Shaping a minibinder against a Burkholderiales thioredoxin-like protein

A loop phenylalanine is the most distinctive residue of this site, offering an aromatic ring between an arginine and a threonine. The target is a thioredoxin-like fold domain-containing protein from Burkholderiales, and the binder is a helical miniprotein of 86 residues. All structures and binding effects here are computed, not measured.

Target sequence: MAPATPTALPTPASLRGAAQAAAALGEPLVVMTTLAGCPYCDLVRNHHLLPMRRAGQVQAVQIDTRDRASNLQGFHGETTTPAEQAGVWKARFTPTVLFLGPQGQELAERLVGVAVADFYGEYLDTRLQEARKRLR

Starting binder: GELSEETMEVIYEILYKLYEFIEGMDEGEFVEEVTPKIRRLRRLLPGESTEELEEMIREFYDMHFVPEEDDEEDFEFLLKVFRKNQ

Computed backbone of the complex, before any changes:
Amino acid sequence: MAPATPTALPTPASLRGAAQAAAALGEPLVVMTTLAGCPYCDLVRNHHLLPMRRAGQVQAVQIDTRDRASNLQGFHGETTTPAEQAGVWKARFTPTVLFLGPQGQELAERLVGVAVADFYGEYLDTRLQEARKRLR
Amino acid sequence: GELSEETMEVIYEILYKLYEFIEGMDEGEFVEEVTPKIRRLRRLLPGESTEELEEMIREFYDMHFVPEEDDEEDFEFLLKVFRKNQ
Repeated sequence: MAPATPTALPTPASLRGAAQAAAALGEPLVVMTTLAGCPYCDLVRNHHLLPMRRAGQVQAVQIDTRDRASNLQGFHGETTTPAEQAGVWKARFTPTVLFLGPQGQELAERLVGVAVADFYGEYLDTRLQEARKRLR
Repeated sequence: GELSEETMEVIYEILYKLYEFIEGMDEGEFVEEVTPKIRRLRRLLPGESTEELEEMIREFYDMHFVPEEDDEEDFEFLLKVFRKNQ
């Protein structure tokens, strides 16, 4: 009997907490901004971030950019929402993938959209290597 | 489904250019870069009216962009470029 395969990344209750936990492992917190019905969000999530997360290769979460109802702890202890936080990042176009340190600092250049789907995995790997070096 | 992969890719490329325009790309550069993509979209969908294409672009815009009131002027500018390339 095959185990159930999740179709979503976890949504954090706390960005600070998730980023600190990732940093304790020497990893960036990888945040994907997403919207329901976004086909390229599904592509990045299903073809890259979920498989990598299952393999222990990435500490990835998602933020729904239209969610104004859920409480989210920000990097400075403030209460915010996923929508408000996406606004702070100016992440207006989904998917956007950010590589964050424990203080919310961007450790590598974010990936905006999917310019060339065939190379997306390589872009991710390069950003992760850069972020990991910054965390040492 | 109804749209080919190629058609969806062209729509996404147009929206990615709109994102760059919203972020400050020069107006002339935006028009120059988006016009051939619009012409390609019309070739891929020769039976669709300009109004039908505008509705389709709005639907895909809503799937990928966080709603922002200031961006509506830039979206309307894209629609003007569509109308000029009938």

That phenylalanine, target Phe93, initially meets binder Tyr12, Tyr16 and Tyr19 from helix 1, His64 from helix 3 and Phe65 from the following loop. Binder Asp71 forms a salt bridge with target Arg92. Each variant is made from the best design so far, called the reference. Edited residues always belong to the binder, and their contact partners to the target.

1. Arginine goes in place of Glu9, which grazes Tyr40 from helix 1, and tyrosine in place of His64, which touches Cys38 and Phe93 and hydrogen-bonds through its backbone to Thr94. With these edits predicted binding improves, and both enter the reference. Arg9 hydrogen-bonds to Tyr40 and the backbone of Val114 and Ala115, while Tyr64 keeps the old contacts and adds Pro39 and Tyr40. Either the new hydrogen bonds or the larger ring could be responsible.

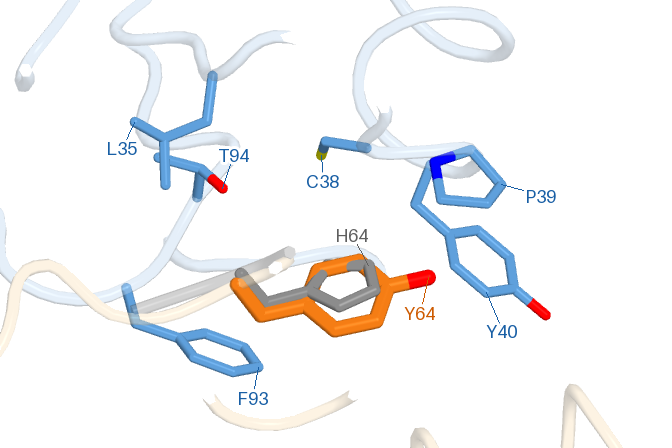
Tyrosine (orange) in place of His64 (gray), with target residues including Cys38, Pro39, Tyr40 and Phe93 in blue. Only one of the repeated predictions is pictured each time, with dashes for its possible hydrogen bonds; only those that persist from model to model count as bonds in the text.

2. Valine goes in place of Tyr16, which contacts Phe93 and Gly113 and hydrogen-bonds to the Val112 backbone, and serine in place of Thr35, off the interface in helix 2. Set against the reference, this variant has inferior predicted binding and is dropped. Val16 reaches only Phe93, so the missing hydrogen bond may matter in this background.

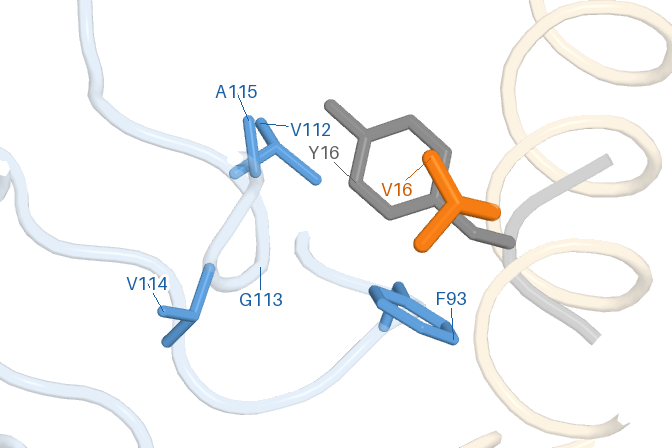
Valine in place of Tyr16, with target Phe93, Val112 and Gly113.

3. Methionine goes in place of Lys17, a helix 1 residue without steady contact, and leucine in place of Phe65, which rests on Phe93. Provided both are present, the binder's hold is expected to tighten, and they are carried forward. Met17 stays off the interface, Leu65 lies against Arg92, and binder Tyr19 and Glu23 engage target Lys90. The smaller leucine may let its neighbours settle better around Phe93.

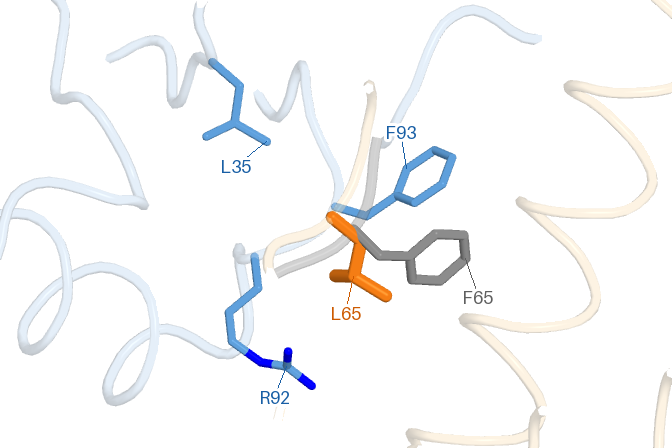
Leucine in place of Phe65, with target Leu35, Arg92 and Phe93.

4. Valine goes in place of Tyr16, now touching Phe93 and Val112. Away from the interface, serine goes in place of Asp26 and arginine in place of Lys80. This variant is predicted to bind about as tightly as the reference, which stands. Val16 keeps Phe93, binder Leu15 joins it, and the Tyr19 hydrogen bond moves from target Lys90 to Arg92. Tyr16 has already lost its hydrogen bond in this reference, perhaps making it easier to replace.

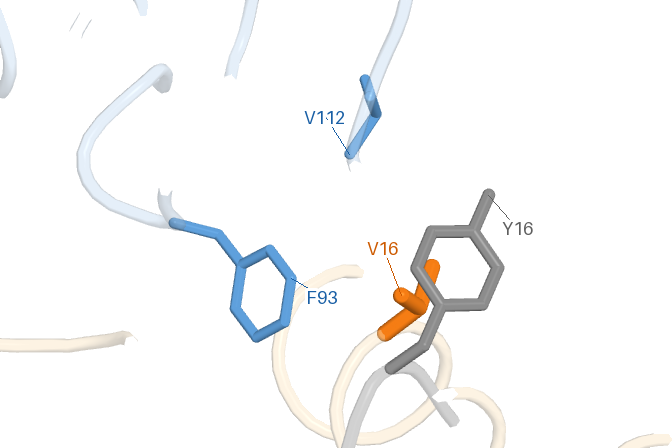
Valine in place of Tyr16, with target Phe93 and Val112.

5. Glutamine goes in place of noncontacting Phe60 in helix 3, histidine in place of Tyr64, which covers Cys38 through Tyr40 and Phe93, and tyrosine in place of Leu65, beside Arg92. Incorporating these edits reduces predicted affinity, so they are discarded. His64 gives up Cys38 through Tyr40, while Tyr65 touches Arg92 and Phe93. Uncovering the patch around Pro39 is a plausible cost.

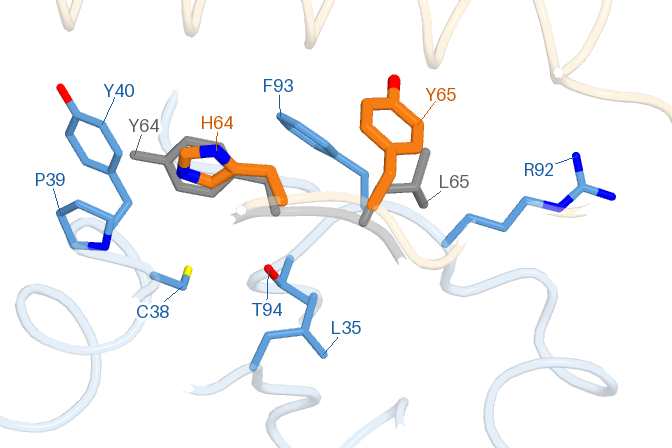
Histidine in place of Tyr64 and tyrosine in place of Leu65, with target Pro39, Tyr40, Arg92 and Phe93.

6. Valine goes in place of Arg9, which hydrogen-bonds to Val114 and Ala115. In the loop, methionine goes in place of Leu65 and aspartate in place of Glu68, both of which lie against Arg92. Here modelled binding suffers, and the reference stays. Val9 only brushes Tyr40, Met65 shifts to Phe93, and Asp68 keeps a salt bridge to Arg92 but loses the packing. Shorter side chains at 9 and 68 probably sacrifice useful contacts.

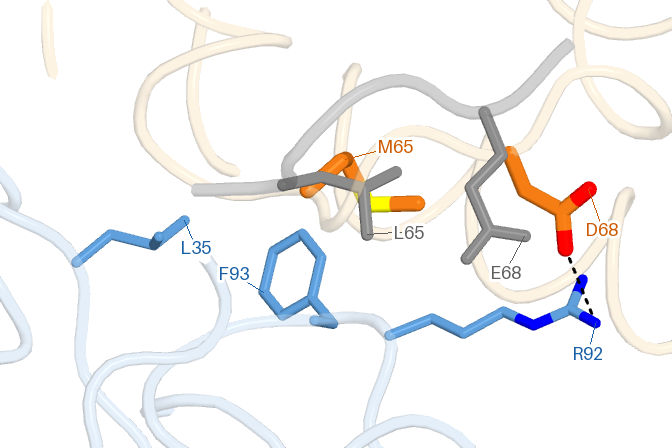
Methionine in place of Leu65 and aspartate in place of Glu68, with target Arg92 and Phe93.

7. Alanine goes in place of Leu45, in a loop off the interface, and isoleucine in place of Met63, which skims the surface around Gly37 from helix 3. Compared with the reference, computed binding is inferior, and the variant is set aside. Ile63 settles on Gly37, but binder Tyr64 loses Phe93, suggesting that the branched side chain disturbs its neighbour in this setting.

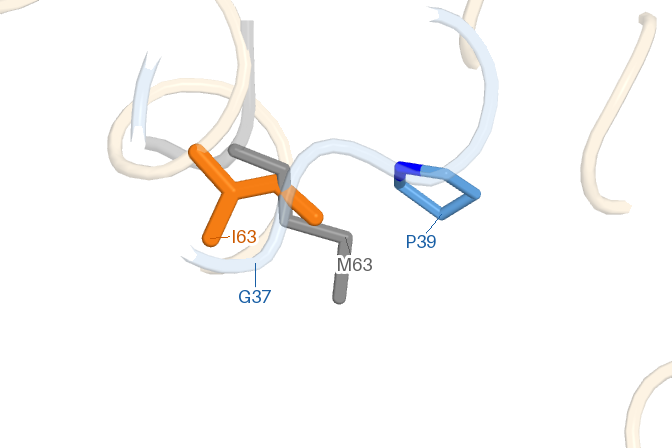
Isoleucine in place of Met63, with target Gly37 and Pro39.

8. Phenylalanine goes in place of loop residue Val66, which touches Leu35 and Arg66 and hydrogen-bonds through its backbone to Arg92, and tryptophan in place of Glu68, a salt-bridge partner of Arg92. With both present, the hold is predicted to loosen, and neither is kept. Trp68 reaches Ala83, but the hydrogen bond and salt bridge disappear. Added bulk apparently cannot replace these polar links.

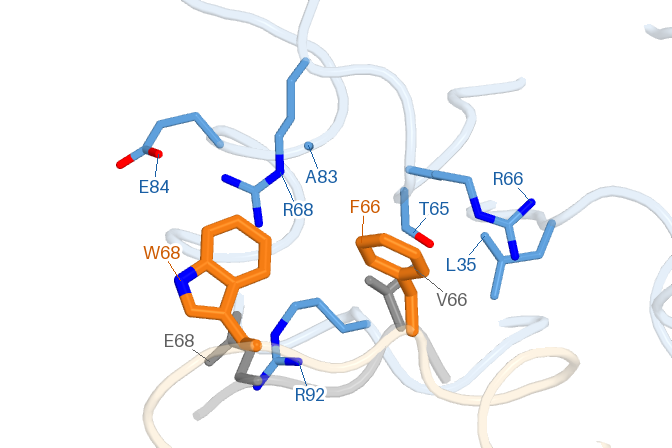
Phenylalanine in place of Val66 and tryptophan in place of Glu68, with target Leu35, Arg66, Ala83 and Arg92.

9. Tryptophan goes in place of Met8, which has no steady partner, and leucine in place of Arg9, the donor to the Val114 and Ala115 backbone. This variant is modelled to bind far less tightly than the reference and is dropped. Trp8 meets Pro39 and Leu9 meets Tyr40, but leucine's side chain cannot donate hydrogen bonds, which may explain part of the loss.

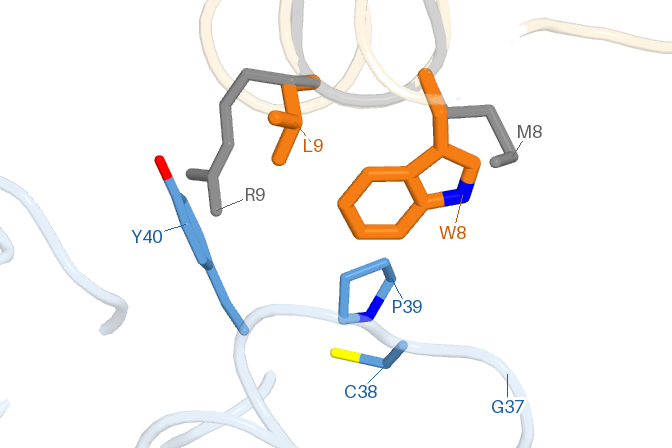
Leucine in place of Arg9 and tryptophan in place of Met8, with target Pro39 and Tyr40 and the old binder laid onto the new pose.

10. Arginine goes in place of Tyr12, which touches Tyr40, Phe93, Gly113 and Val114, serine in place of Tyr19, which links Lys90 and Phe93, and glutamate in place of Leu65, beside Arg92. Incorporating them sharply reduces predicted affinity, and none is retained. No reliable bound arrangement emerges, so contacts cannot explain the result, although stripping aromatic rings from around Phe93 is a reasonable suspect.

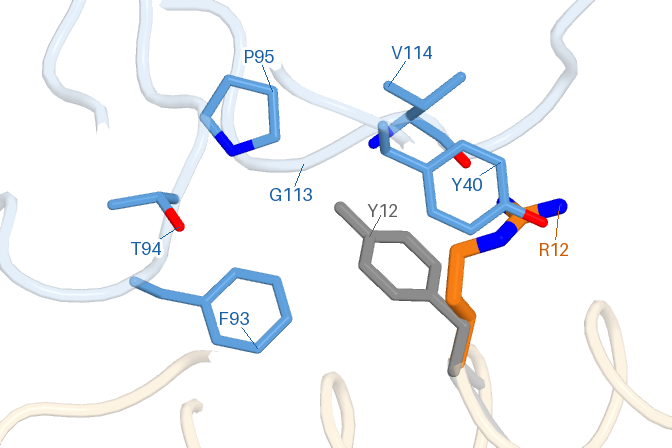
Arginine in place of Tyr12, laid onto the earlier design's pose, with target Tyr40, Phe93 and Val114.

11. Lysine goes in place of Arg9, the partner of Val114 and Ala115, and arginine in place of Tyr64, which spans Cys38 through Tyr40 and Phe93. With this pair, computed binding suffers greatly, and the reference stands. The binder's placement is too uncertain to assign contacts. Chemically, a charge at 64 seems poorly suited to this largely nonpolar patch.

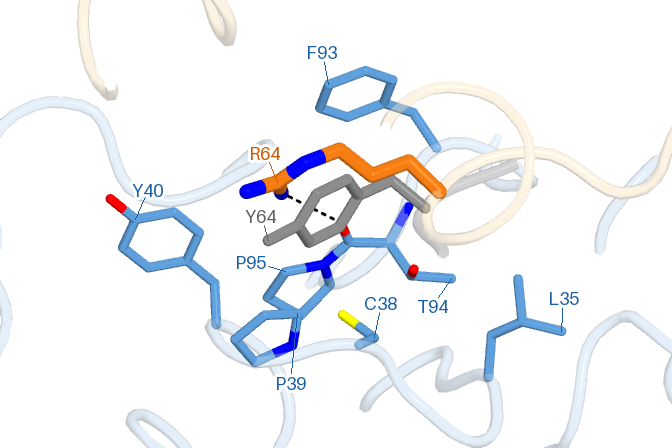
Arginine in place of Tyr64, with target Cys38, Pro39, Tyr40 and Phe93.

12. Tryptophan goes in place of both Glu23, which leans on Lys90 from helix 1, and Leu65, which leans on Arg92. Against the reference, predicted binding proves inferior, and both edits are dropped. Trp23 retains Lys90, but Trp65 moves to Phe93 and binder Val66 loses its hydrogen bond to Arg92. A large ring at 65 may displace the loop.

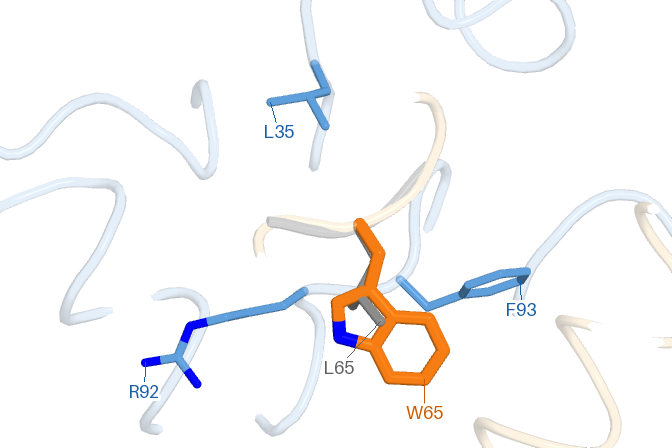
Tryptophan in place of Leu65, with target Leu35, Arg92 and Phe93.

13. Tryptophan goes in place of both Arg9, bonded to Val114 and Ala115, and Tyr64, lying between the Pro39 patch and Phe93. Given these edits, the hold is expected to loosen greatly, so the reference remains. Trp9 contacts Tyr40 and Val114 without arginine's bonds to the target backbone, and Trp64 loses Phe93. Larger rings seem to fit less well, though the cost cannot be divided between them.

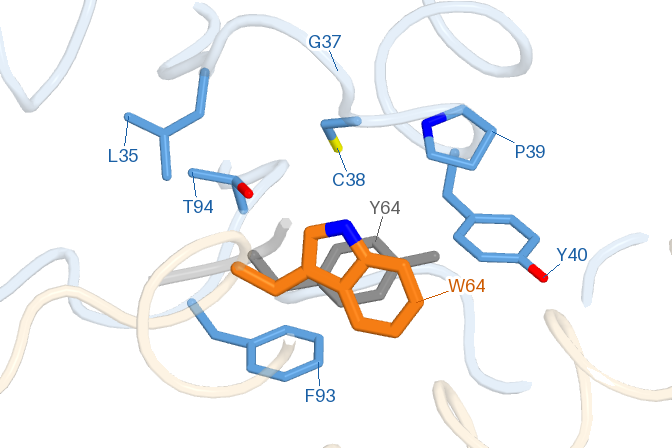
Tryptophan in place of Tyr64, with target Cys38, Pro39, Tyr40 and Phe93.

14. Asparagine goes in place of Tyr16, which contacts Phe93 and Val112, and phenylalanine in place of Met63, lightly touching the Gly37 region. This variant is predicted to bind far less tightly and is discarded. There is no dependable model of its complex, so excess polarity at 16 and crowding at 63 remain guesses.

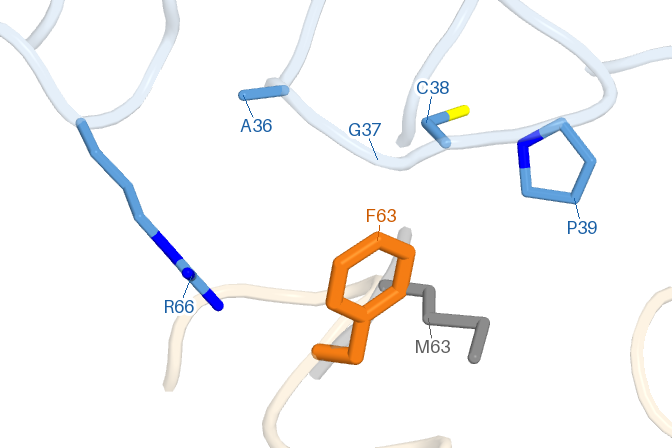
Phenylalanine in place of Met63, with target Gly37, Cys38 and Pro39.

15. Valine goes in place of Tyr16, on Phe93 and Val112, alanine in place of noncontacting Leu45, and isoleucine in place of Met63, near Gly37. Incorporating all three boosts predicted affinity, giving a new reference. Binder Val16 and Leu15 meet Phe93, Tyr19 adds a hydrogen bond to the Arg92 backbone, Ile63 touches only lightly, and Tyr64 keeps Phe93. Only Val16 separates this design from variant 7, so it helps here, perhaps by letting helix 1 resettle. Variants 2 and 4 indicate that this benefit depends on context.

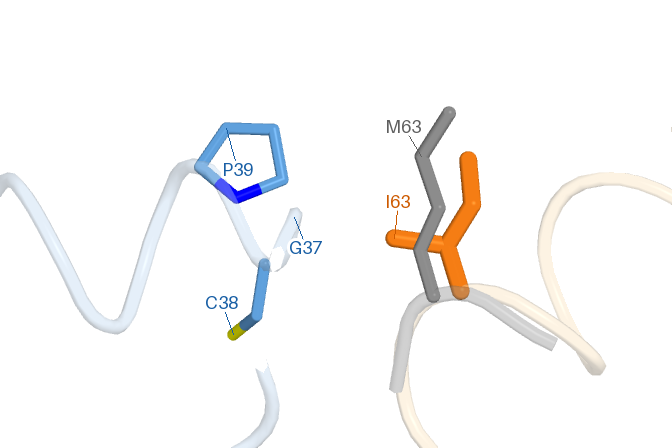
Isoleucine in place of Met63, with target Gly37, Cys38 and Pro39.

16. Glutamine goes in place of Phe60 and phenylalanine in place of Asp62, both helix 3 positions without steady contact. With these edits modelled binding improves, and both are carried forward. Gln60 remains off the target and Phe62 merely grazes Arg66, so the contacts do not explain the gain.

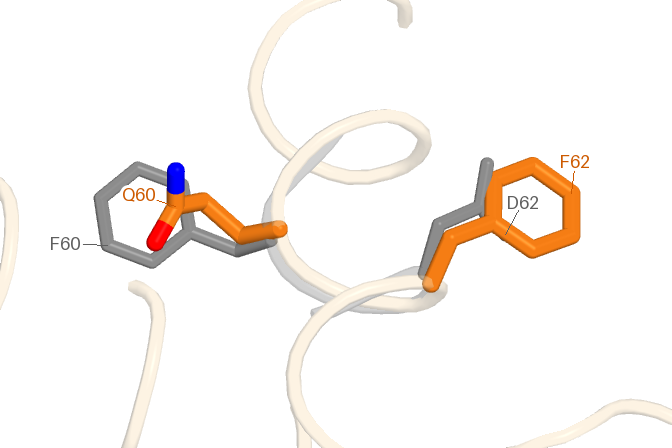
Phenylalanine in place of Asp62 and glutamine in place of Phe60, with no target residue near enough to draw.

17. Glutamine goes in place of Tyr19, which lies against Lys90, Arg92 and Phe93 and hydrogen-bonds to the Lys90 and Arg92 backbone, and tryptophan in place of Phe62, near Arg66. Set against the reference, the variant has inferior predicted binding and is not kept. Gln19 touches Phe93 and Val112 without those bonds, and Trp62 finds no steady partner. Losing tyrosine's reach is the likelier cause.

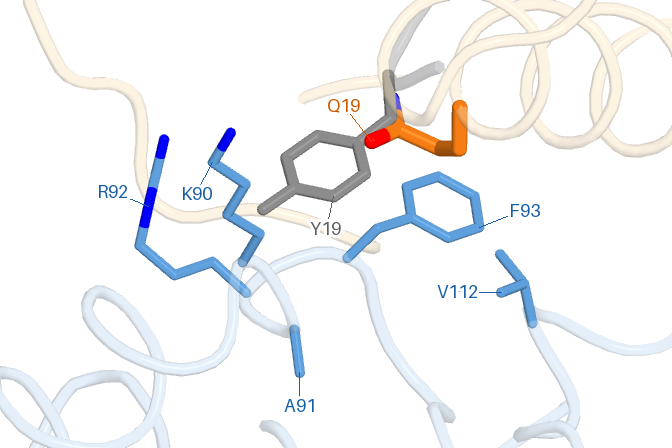
Glutamine in place of Tyr19, with target Lys90, Arg92, Phe93 and Val112.

The best design overall is variant 16, predicted to bind far better than the start. It carries Arg9, Val16, Met17, Ala45, Gln60, Phe62, Ile63, Tyr64 and Leu65.

Final binder: GELSEETMRVIYEILVMLYEFIEGMDEGEFVEEVTPKIRRLRRLAPGESTEELEEMIREQYFIYLVPEEDDEEDFEFLLKVFRKNQ

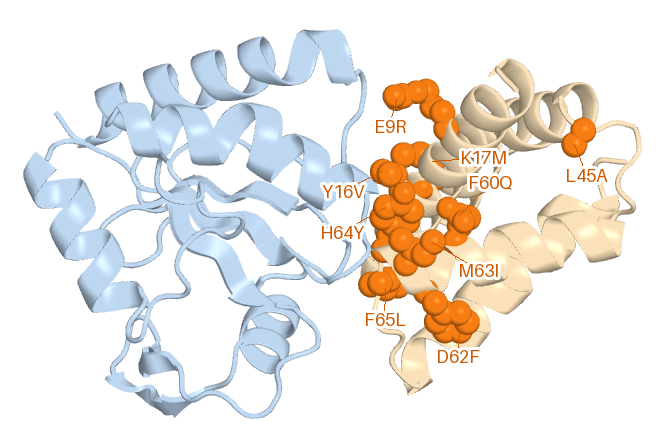
The final complex, with the target pale blue, the binder pale orange and side chains that differ from the start as orange spheres.

The predictions favor a nonpolar collar around target Phe93, built from binder Tyr12, Leu15, Val16, Tyr19 and Tyr64. Tyrosine appears to suit 12 and 19 because it combines packing with hydrogen bonds to the target backbone, and 64 because it spans Phe93 and the Pro39 patch. Around target Arg92, they favor modest aliphatic residues at binder positions 65 and 66 and acidic ones at 23, 68 and 71. Arginine is the preferred residue at binder position 9, although its contacts are not steady in the final model.

The predictions disfavor large rings at binder positions 63, 65 and 66, tryptophan or a positive charge at 64, and removal of the tyrosines at 12 and 19. Because the edits come in groups, these preferences are inferences, and an edit that disappoints in one background can deserve another try in a different one.